Reading a minibinder's interface with a DinB family protein

The surface this binder covers is a patch of helices and flanking loops, rich in histidines and hydrophobic side chains, on a DinB family protein from Vibrio. The binder, 71 residues long, meets it with its second and third helices and the loop between them. All structures and binding changes here come from computation on predicted interfaces, not from measurement.

Target sequence: MQIAPISLTAPVQGFSATITGTIETIEQGIALLMQIGNEDYQKAAPPLVTSSMGEHCRHVLDIFHALSDFENGVDYNQRRRGHDVEKTRELAIVEFQSIKQWLSQLTPDEIKQTVTVKTEVALSETLSAEVSAQLEREIAFAAAHATHHYALMKVLAIQLGYQTDKELGFAPATSSYLREKS

Starting binder: SKPMSPEELRQLRREFQRLDEDDDDDDDERYEEIKEPVAALFESRDEFGEPFDPLIQEDLGHILKALKEMR

Predicted starting complex, target first:
């Protein structure tokens, strides 16, 4: 008679490095936003940066919102330009927390599925294509896209007098490399 | 303003690297503190090979212009 190790009647939720890493990326954004005041959330830092942290947050959130609606097709072209989330730090935190909750509900098997992605493919005019992509790849893309915006938000925060997490804006591979060298 | 081409982005990266490597222009503490996040941005792009978001491209253009004018 073979006895499996402790076996529960419910399936064991598998580990996904992609889901875990993306949640960590979301948490970096929340941690930064919790440090800053709502006035600074809306400020530029000319001459270096003419956008605000709020504008960068809206860009990040729009990608994740499009991704969370993947069952209807992922459309990264749906942009909430001028939305109140650019002006209200607390609203951005709520939206990041909602995205984190959504990511926490995904399973490793679920993210292996193929989804349809609509994206722009031409530089000279507005042209879109619908392509097949693995959901896990798109989640990783959204996290990397977020780190691009976090780098600029870090510039803004520094110029406005804040201290930030050292790894804010780093890609996961960059952070791993730096840990191994130290 | 308008999106940068891939060639323009490569030129921007090279210009930033030259400014970062110049020993004579490192006295401004504010300028030194922003080099790291800008470098990280270019490294992150290389990982996925995606063009930068137009907002990011606009901000990078302003950063480079401002750094050159500080010289």
């Amino acid at each position: 008679m073979q006895i499996a190790p402790i076996s529960l009647t419910a399936p064991v939720q598998g580990f996904s490095a992609t889901i875990t890493g993306t949640i960590e990326t979301i948490e970096q954004g929340i941690a930064l936003l919790m440090q800053i005041g709502n006035e600074d959330y809306q400020k530029a830092a000319p001459p270096l940066v003419t956008s605000s942290m709020g504008e960068h947050c809206r860009h990040v959130l729009d990608i994740f919102h499009a991704l969370s609606d993947f069952e209807n097709g992922v459309d990264y072209n749906q942009r909430r330009r001028g939305h109140d989330v650019e002006k209200t730090r607390e609203l951005a935190i709520v939206e990041f927390q909602s995205i984190k909750q959504w990511l926490s509900q995904l399973t490793p098997d679920e993210i292996k599925q193929t989804v349809t992605v609509k994206t722009e493919v031409a530089l000279s005019e507005t042209l879109s294509a619908e392509v097949s992509a693995q959901l896990e790849r798109e989640i990783a893309f959204a996290a990397a896209h977020a780190t691009h915006h976090y780098a600029l938000m870090k510039v803004l925060a520094i110029q406005l007098g804040y201290q930030t997490d050292k790894e804010l804006g780093f890609a996961p591979a960059t952070s791993s490399y730096l840990r191994e060298k130290s | 303003s308008k999106p940068m081409s891939p060639e323009e982005l490569r030129q921007l990266r090279r210009e930033f690297q030259r400014l970062d490597e110049d020993d004579d222009d490192d006295d401004d503490e504010r300028y030194e503190e922003i080099k790291e996040p800008v470098a990280a941005l270019f490294e992150s792009r290389d990982e996925f090979g995606e063009p930068f978001d137009p907002l990011i491209q606009e901000d990078l253009g302003h950063i480079l212009k401002a750094l050159k004018e500080m010289r």

Every change is in the binder. Each mutant is made from the incumbent, the best design so far, and replaces it only by outranking it.

What happens to binding with E33N, E36D, S44K and D59F? Result: predicted binding gets far weaker, and the mutant cannot be placed reliably. In the incumbent's second helix, E33 touches target I158, E36 forms a salt bridge with target K154, and S44 hydrogen-bonds to target H148. On the third helix, D59 hydrogen-bonds to target S51 and H56. A phenylalanine side chain cannot make those bonds, a plausible but unisolated cause.

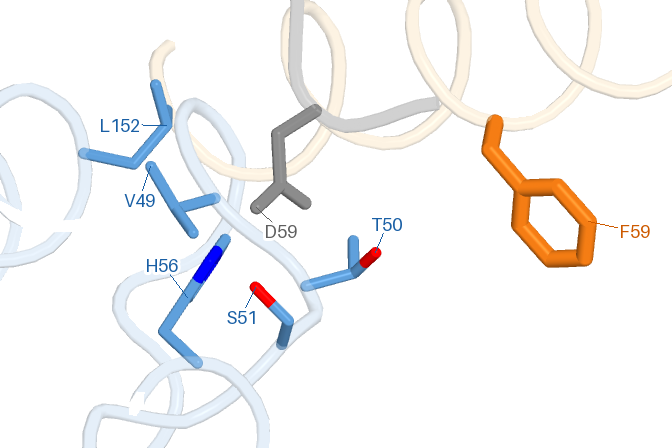
D59F laid onto the earlier pose near target V49, S51, H56 and L152, with the old side chain gray, the new one orange and target residues blue. The close-ups each come from a single predicted structure, whose polar contacts are dashed; some don't hold up in repeat predictions, and the text doesn't count them.

Would I34M, S44N, E47I and I63Y leave the binder binding any differently? Result: yes, more weakly in the prediction, with no dependable pose. Binder I34 and I63 flank target L48 from separate helices, S44 bonds to target H148, and E47 grazes target A171 and A173. Larger side chains may crowd target L48, but blame cannot be assigned.

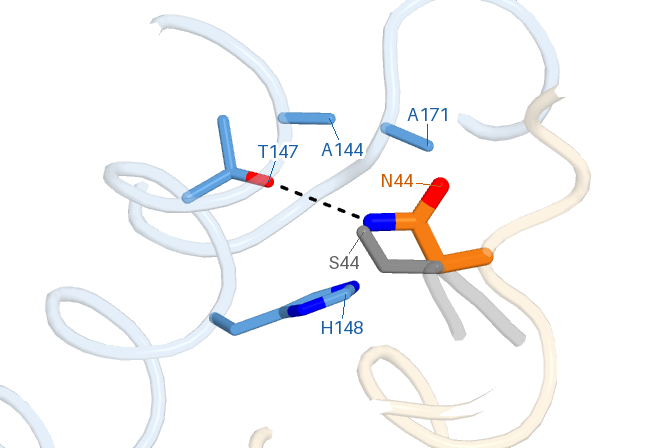
S44N near target A144, T147, H148 and A171.

Does the E50I mutant show enhanced affinity over the incumbent? Result: yes, predicted affinity is enhanced. In the binder's loop, glutamate touches target F141, while isoleucine also reaches target A144 and H148. A branched hydrocarbon probably suits this largely nonpolar patch better than a charge does. E50I is carried forward.

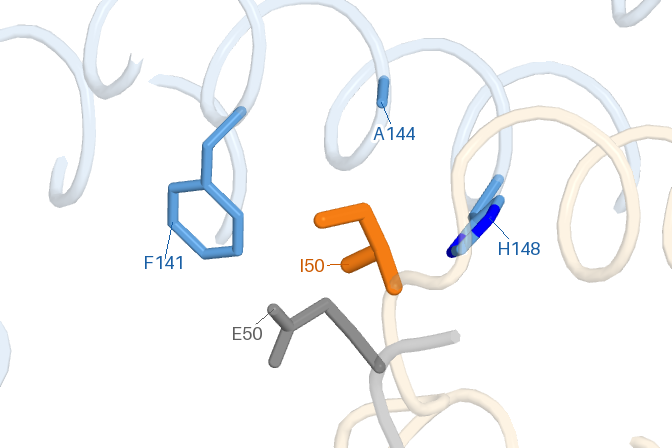
E50I beside target F141, A144 and H148.

Is the version with P51Y and F52N a better binder? Result: no, it is predicted to be poorer. Tyrosine rests against target H148, which the loop proline only brushes, but asparagine gives up the phenylalanine's contact with that same histidine. The new ring apparently does not make up for what is removed.

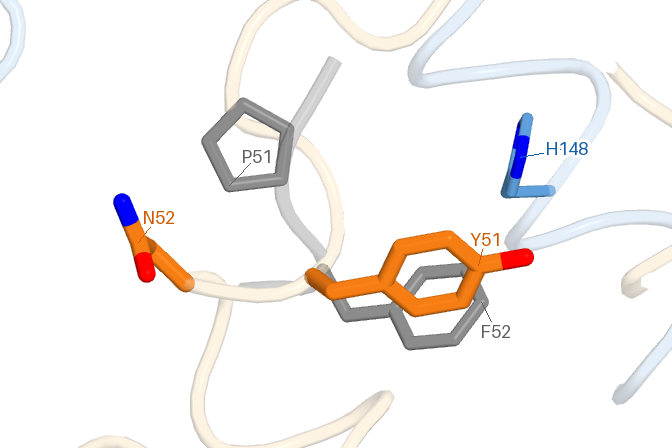
P51Y and F52N with target H148.

True or false: E43Y would impair recognition of the target. Result: true, predicted recognition is impaired. Binder E43, on the second helix, hardly reaches target T174, whereas tyrosine lies against it. Elsewhere, binder F48 leaves target P172, and binder L55 trades target H149 for S51. These shifts do not clearly explain the decline.

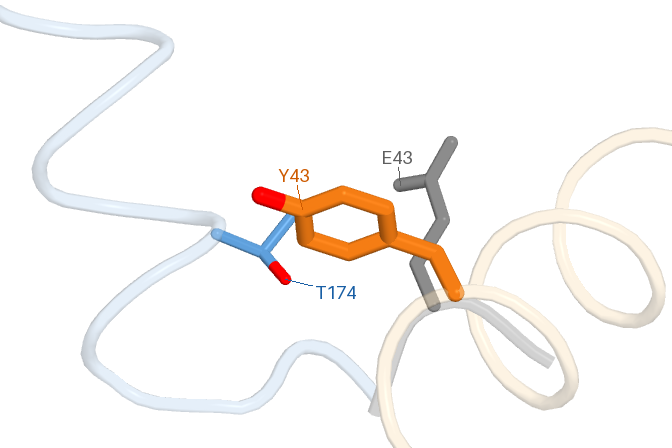
E43Y beside target T174.

What happens to binding with F52N alone? Result: predicted binding gets weaker. The small, polar asparagine again fails to hold target H148, and binder F48 slips from target A171 and P172. This isolated change suggests that the phenylalanine ring helps seat the loop.

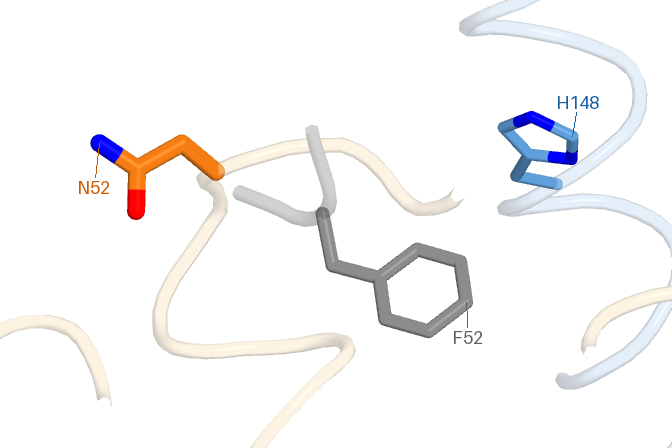
F52N with target H148.

Would I34V, A40L, E43D and L67Y alter binding? Result: yes, the mutant is expected to bind more weakly. On the second helix, V34 keeps target L48 and V155 and adds Q159, L40 keeps target F170 and adds G169, and D43 hydrogen-bonds to target T174. However, Y67 on the third helix loses target L48, and binder E36 loses target K154 and F170. Added contacts do not guarantee a gain.

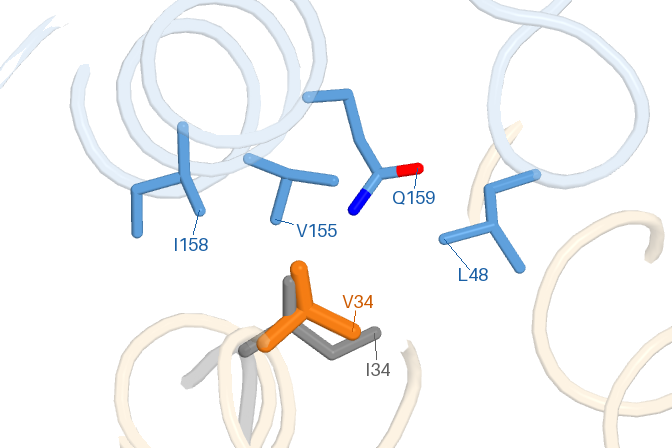
I34V among target L48, V155, I158 and Q159.

Does the S44T mutant show enhanced affinity? Result: no, computed affinity is comparable, and the incumbent stays. Serine's hydrogen bond to target H148 gives way to threonine's close contact with target A144, T147 and H148. The extra methyl group may offset the lost bond.

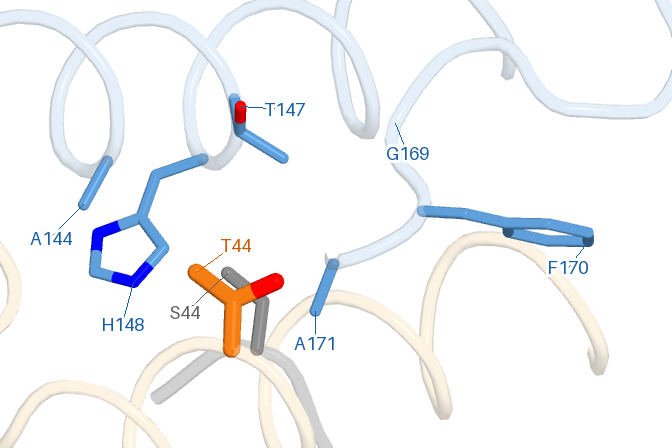
S44T near target A144, T147 and H148.

Is the version with R30I, I56Y, D59M and H62W a better binder? Result: no, it is predicted to be far poorer, and its placement is uncertain. Binder R30 touches target Q159 in the incumbent. Along the third helix, I56 sits against target H148, H149 and L152, D59 bonds to target S51 and H56, and H62 bonds to target T50. Added bulk and lost hydrogen bonds could both contribute.

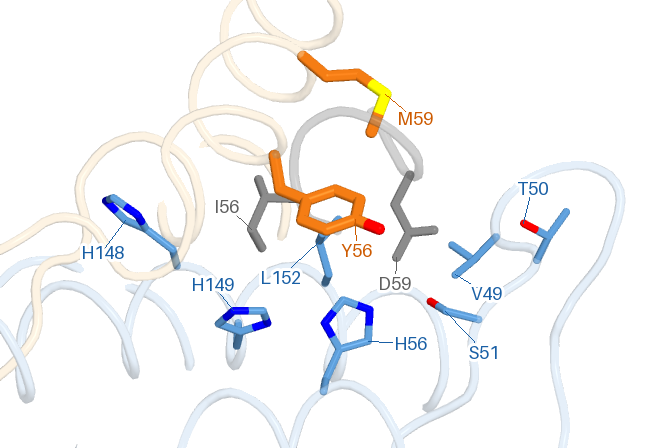
D59M and I56Y laid onto the earlier pose near target S51, H56, H148, H149 and L152.

True or false: D53N, I56T, E58N and A66G would impair recognition. Result: true, predicted recognition suffers greatly, and no trustworthy pose emerges. The binder's loop residue D53 hydrogen-bonds to target H145 and H149, and asparagine removes its charge. Threonine makes position 56 more polar beside target L152, while glycine removes the methyl group touching target P47 and L48. Binder E58 only skims target T50. These effects cannot be separated.

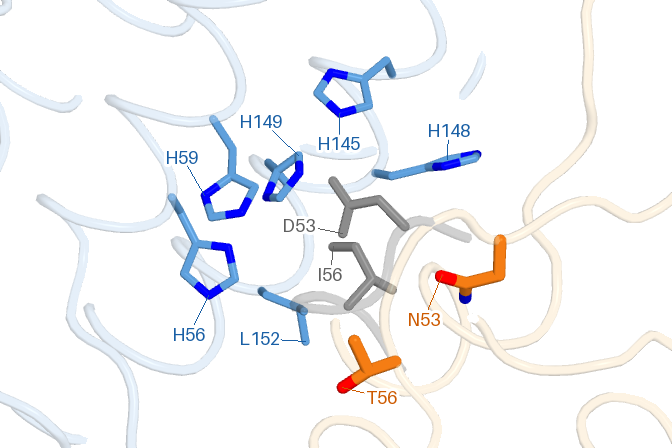
I56T and D53N laid onto the earlier pose near target H145, H148, H149 and L152.

What happens to binding with E33V, L55K, E58M and I63Y? Result: modelled binding gets much weaker, with no reliable placement. Binder L55 nestles among target E55, H56, H59 and H149, where a lysine's charge may be awkward. Binder I63 touches target L48 and V49, and tyrosine may be too large there. The other changes disturb contacts with target I158 and, marginally, T50. No single cause is established.

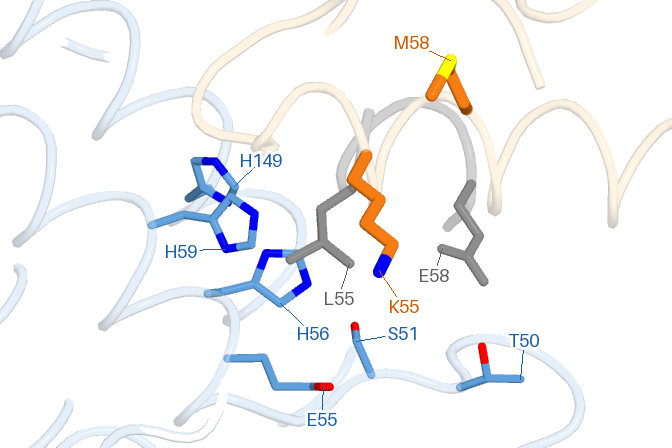
L55K and E58M laid onto the earlier pose near target T50, E55, H56, H59 and H149.

Would P37Y alter binding? Result: yes, the mutant is predicted to bind far more weakly. Proline on the second helix rests against target K154 and V155. Tyrosine also reaches target I158 and F170, while binder E36 loses target K154 and F170. The large ring probably pushes its neighbours out of position.

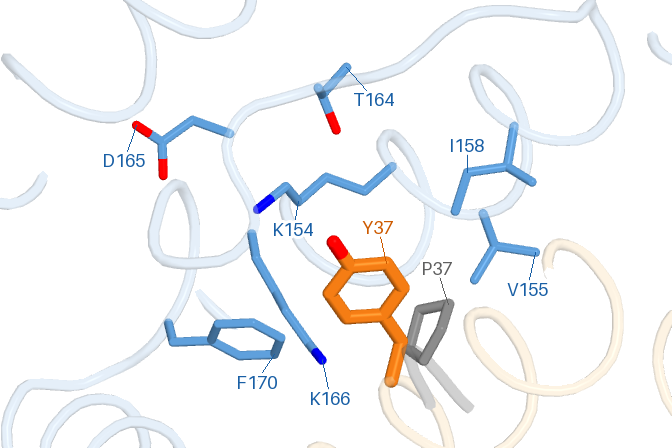
P37Y among target K154, V155, I158 and F170.

Does the P51I mutant show enhanced affinity? Result: no, predicted affinity is diminished. Proline scarcely meets target H148, and isoleucine makes no lasting contact. Farther away, binder I34 loses target V155 and binder L41 loses target L152. Proline may matter by shaping the loop.

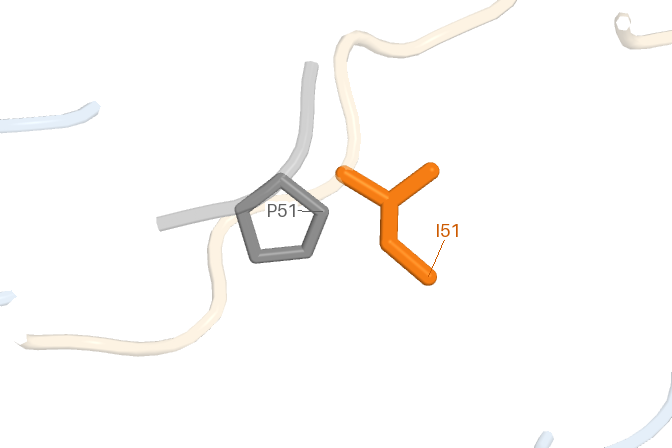
P51I, with no target residue close enough to be drawn.

Is the version with E43L and E47T a better binder? Result: no, it is computed to be poorer. Binder E47, on the second helix, touches target A171 and A173 and hydrogen-bonds to the latter's backbone, while E43 is marginal at target T174. Neither replacement holds the target. Threonine may be too short, though its effect is not isolated.

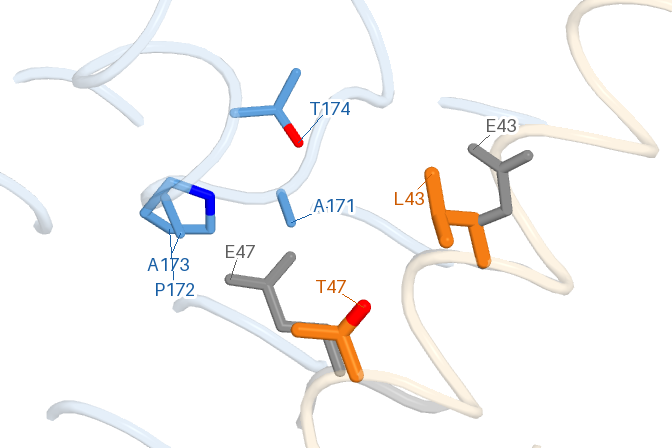
E47T and E43L near target A171, P172, A173 and T174.

True or false: E36P and E47D would impair recognition. Result: true, predicted recognition is severely impaired, and the pose is unreliable. Proline cannot reproduce binder E36's salt bridge to target K154 and may distort the helix. Aspartate keeps binder E47's charge but may fall short of target A173. Either could be responsible.

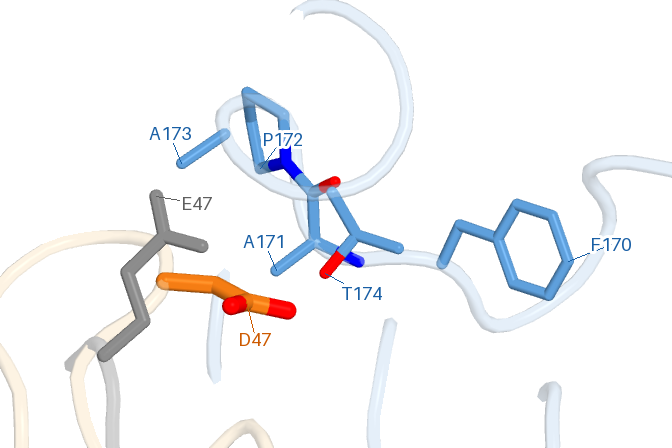
E47D laid onto the earlier pose near target F170, A171, A173 and T174.

What happens to binding with P37I and I56V? Result: predicted binding improves. Binder I37 keeps target K154 and V155 and adds A151, while the smaller V56 retains target H148, H149 and L152. Binder E36 loses its salt bridge to target K154, so that bridge appears dispensable. Isoleucine may fill a space too tight for tyrosine, but the credit belongs to the pair, and both are carried forward.

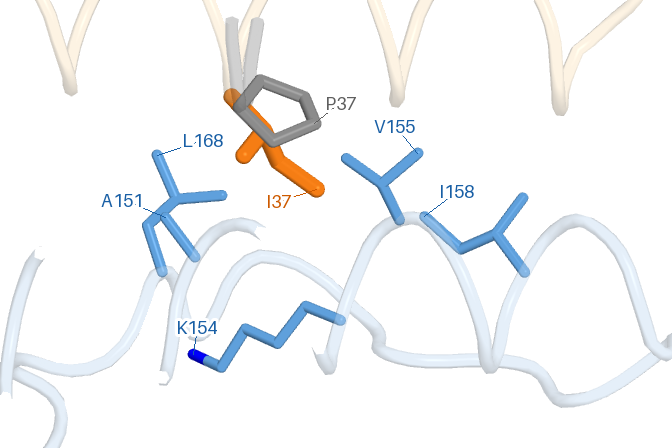
P37I among target A151, K154, V155 and I158.

Would L9M, E43Y, S44D and H62S alter binding? Result: yes, the mutant is predicted to bind more strongly. Binder position 43, previously out of contact, now lays a tyrosine against target T174 and Y177. D44 hydrogen-bonds to target T147, H148 and T174, where serine only grazed T147. S62 exchanges histidine's contact with target T50 for a hydrogen bond to the backbone of target L48. Position 9, on the first helix, stays off the interface. E43Y alone lost on an earlier incumbent, so its value may depend on its surroundings. All four changes are carried forward.

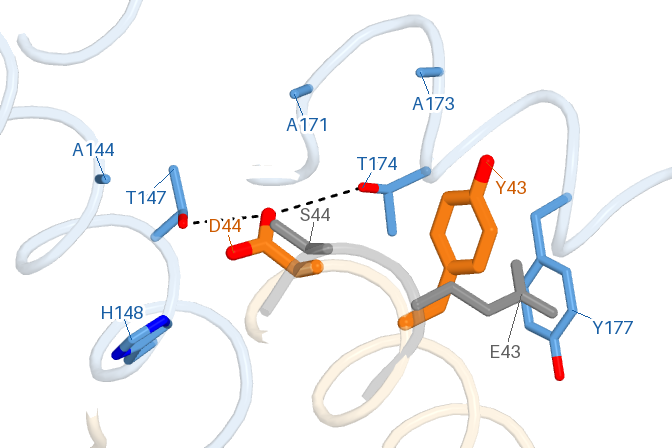
S44D and E43Y near target T147, H148, T174 and Y177.

Does the mutant with A40G and F52L show enhanced affinity? Result: no, predicted affinity is diminished. Glycine loses the alanine's contact with target F170 and may loosen the second helix. Leucine still touches target H148, though binder L41 no longer does. Neither change can be singled out.

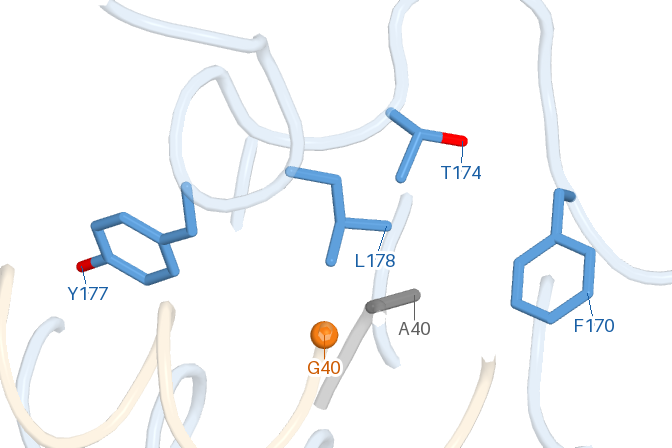
A40G near target F170, T174, Y177 and L178.

The best design overall carries L9M, P37I, E43Y, S44D, E50I, I56V and H62S. It is predicted to bind far better than the start, with a confidently modelled interface.

Final binder: SKPMSPEEMRQLRREFQRLDEDDDDDDDERYEEIKEIVAALFYDRDEFGIPFDPLVQEDLGSILKALKEMR

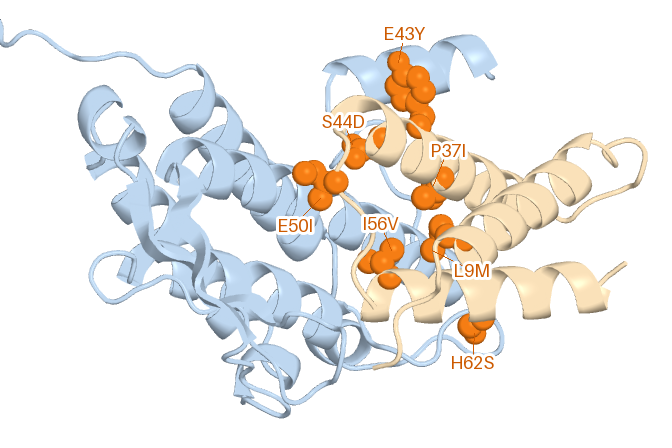
The final complex, with the target pale blue, the binder pale orange and side chains that differ from the start as orange spheres.

Against this target, the predictions favor hydrophobic side chains of fitting size around a polar centre. The clearest lessons are in the binder's loop: isoleucine at 50 against target F141, A144 and H148, proline at 51, and phenylalanine at 52. The best design also sets binder I34 and I37 against target V155, A40 against target F170, L55 and V56 against the histidines, and I63, A66 and L67 against target L48. Binder D44, D53 and D59 supply hydrogen bonds to the histidines and nearby hydroxyl groups, while S62 bonds to the target's backbone and Y43 covers target T174 and Y177. Support for these latter choices comes mainly from contacts and grouped changes.

The predictions disfavor tyrosine at binder position 37, isoleucine at 51, asparagine at 52 and tyrosine at 43 introduced alone. More tentatively, they argue against bulky replacements on the third helix, removing the aspartates at 53 and 59, shortening E47, and putting glycine or proline into the contacting helices.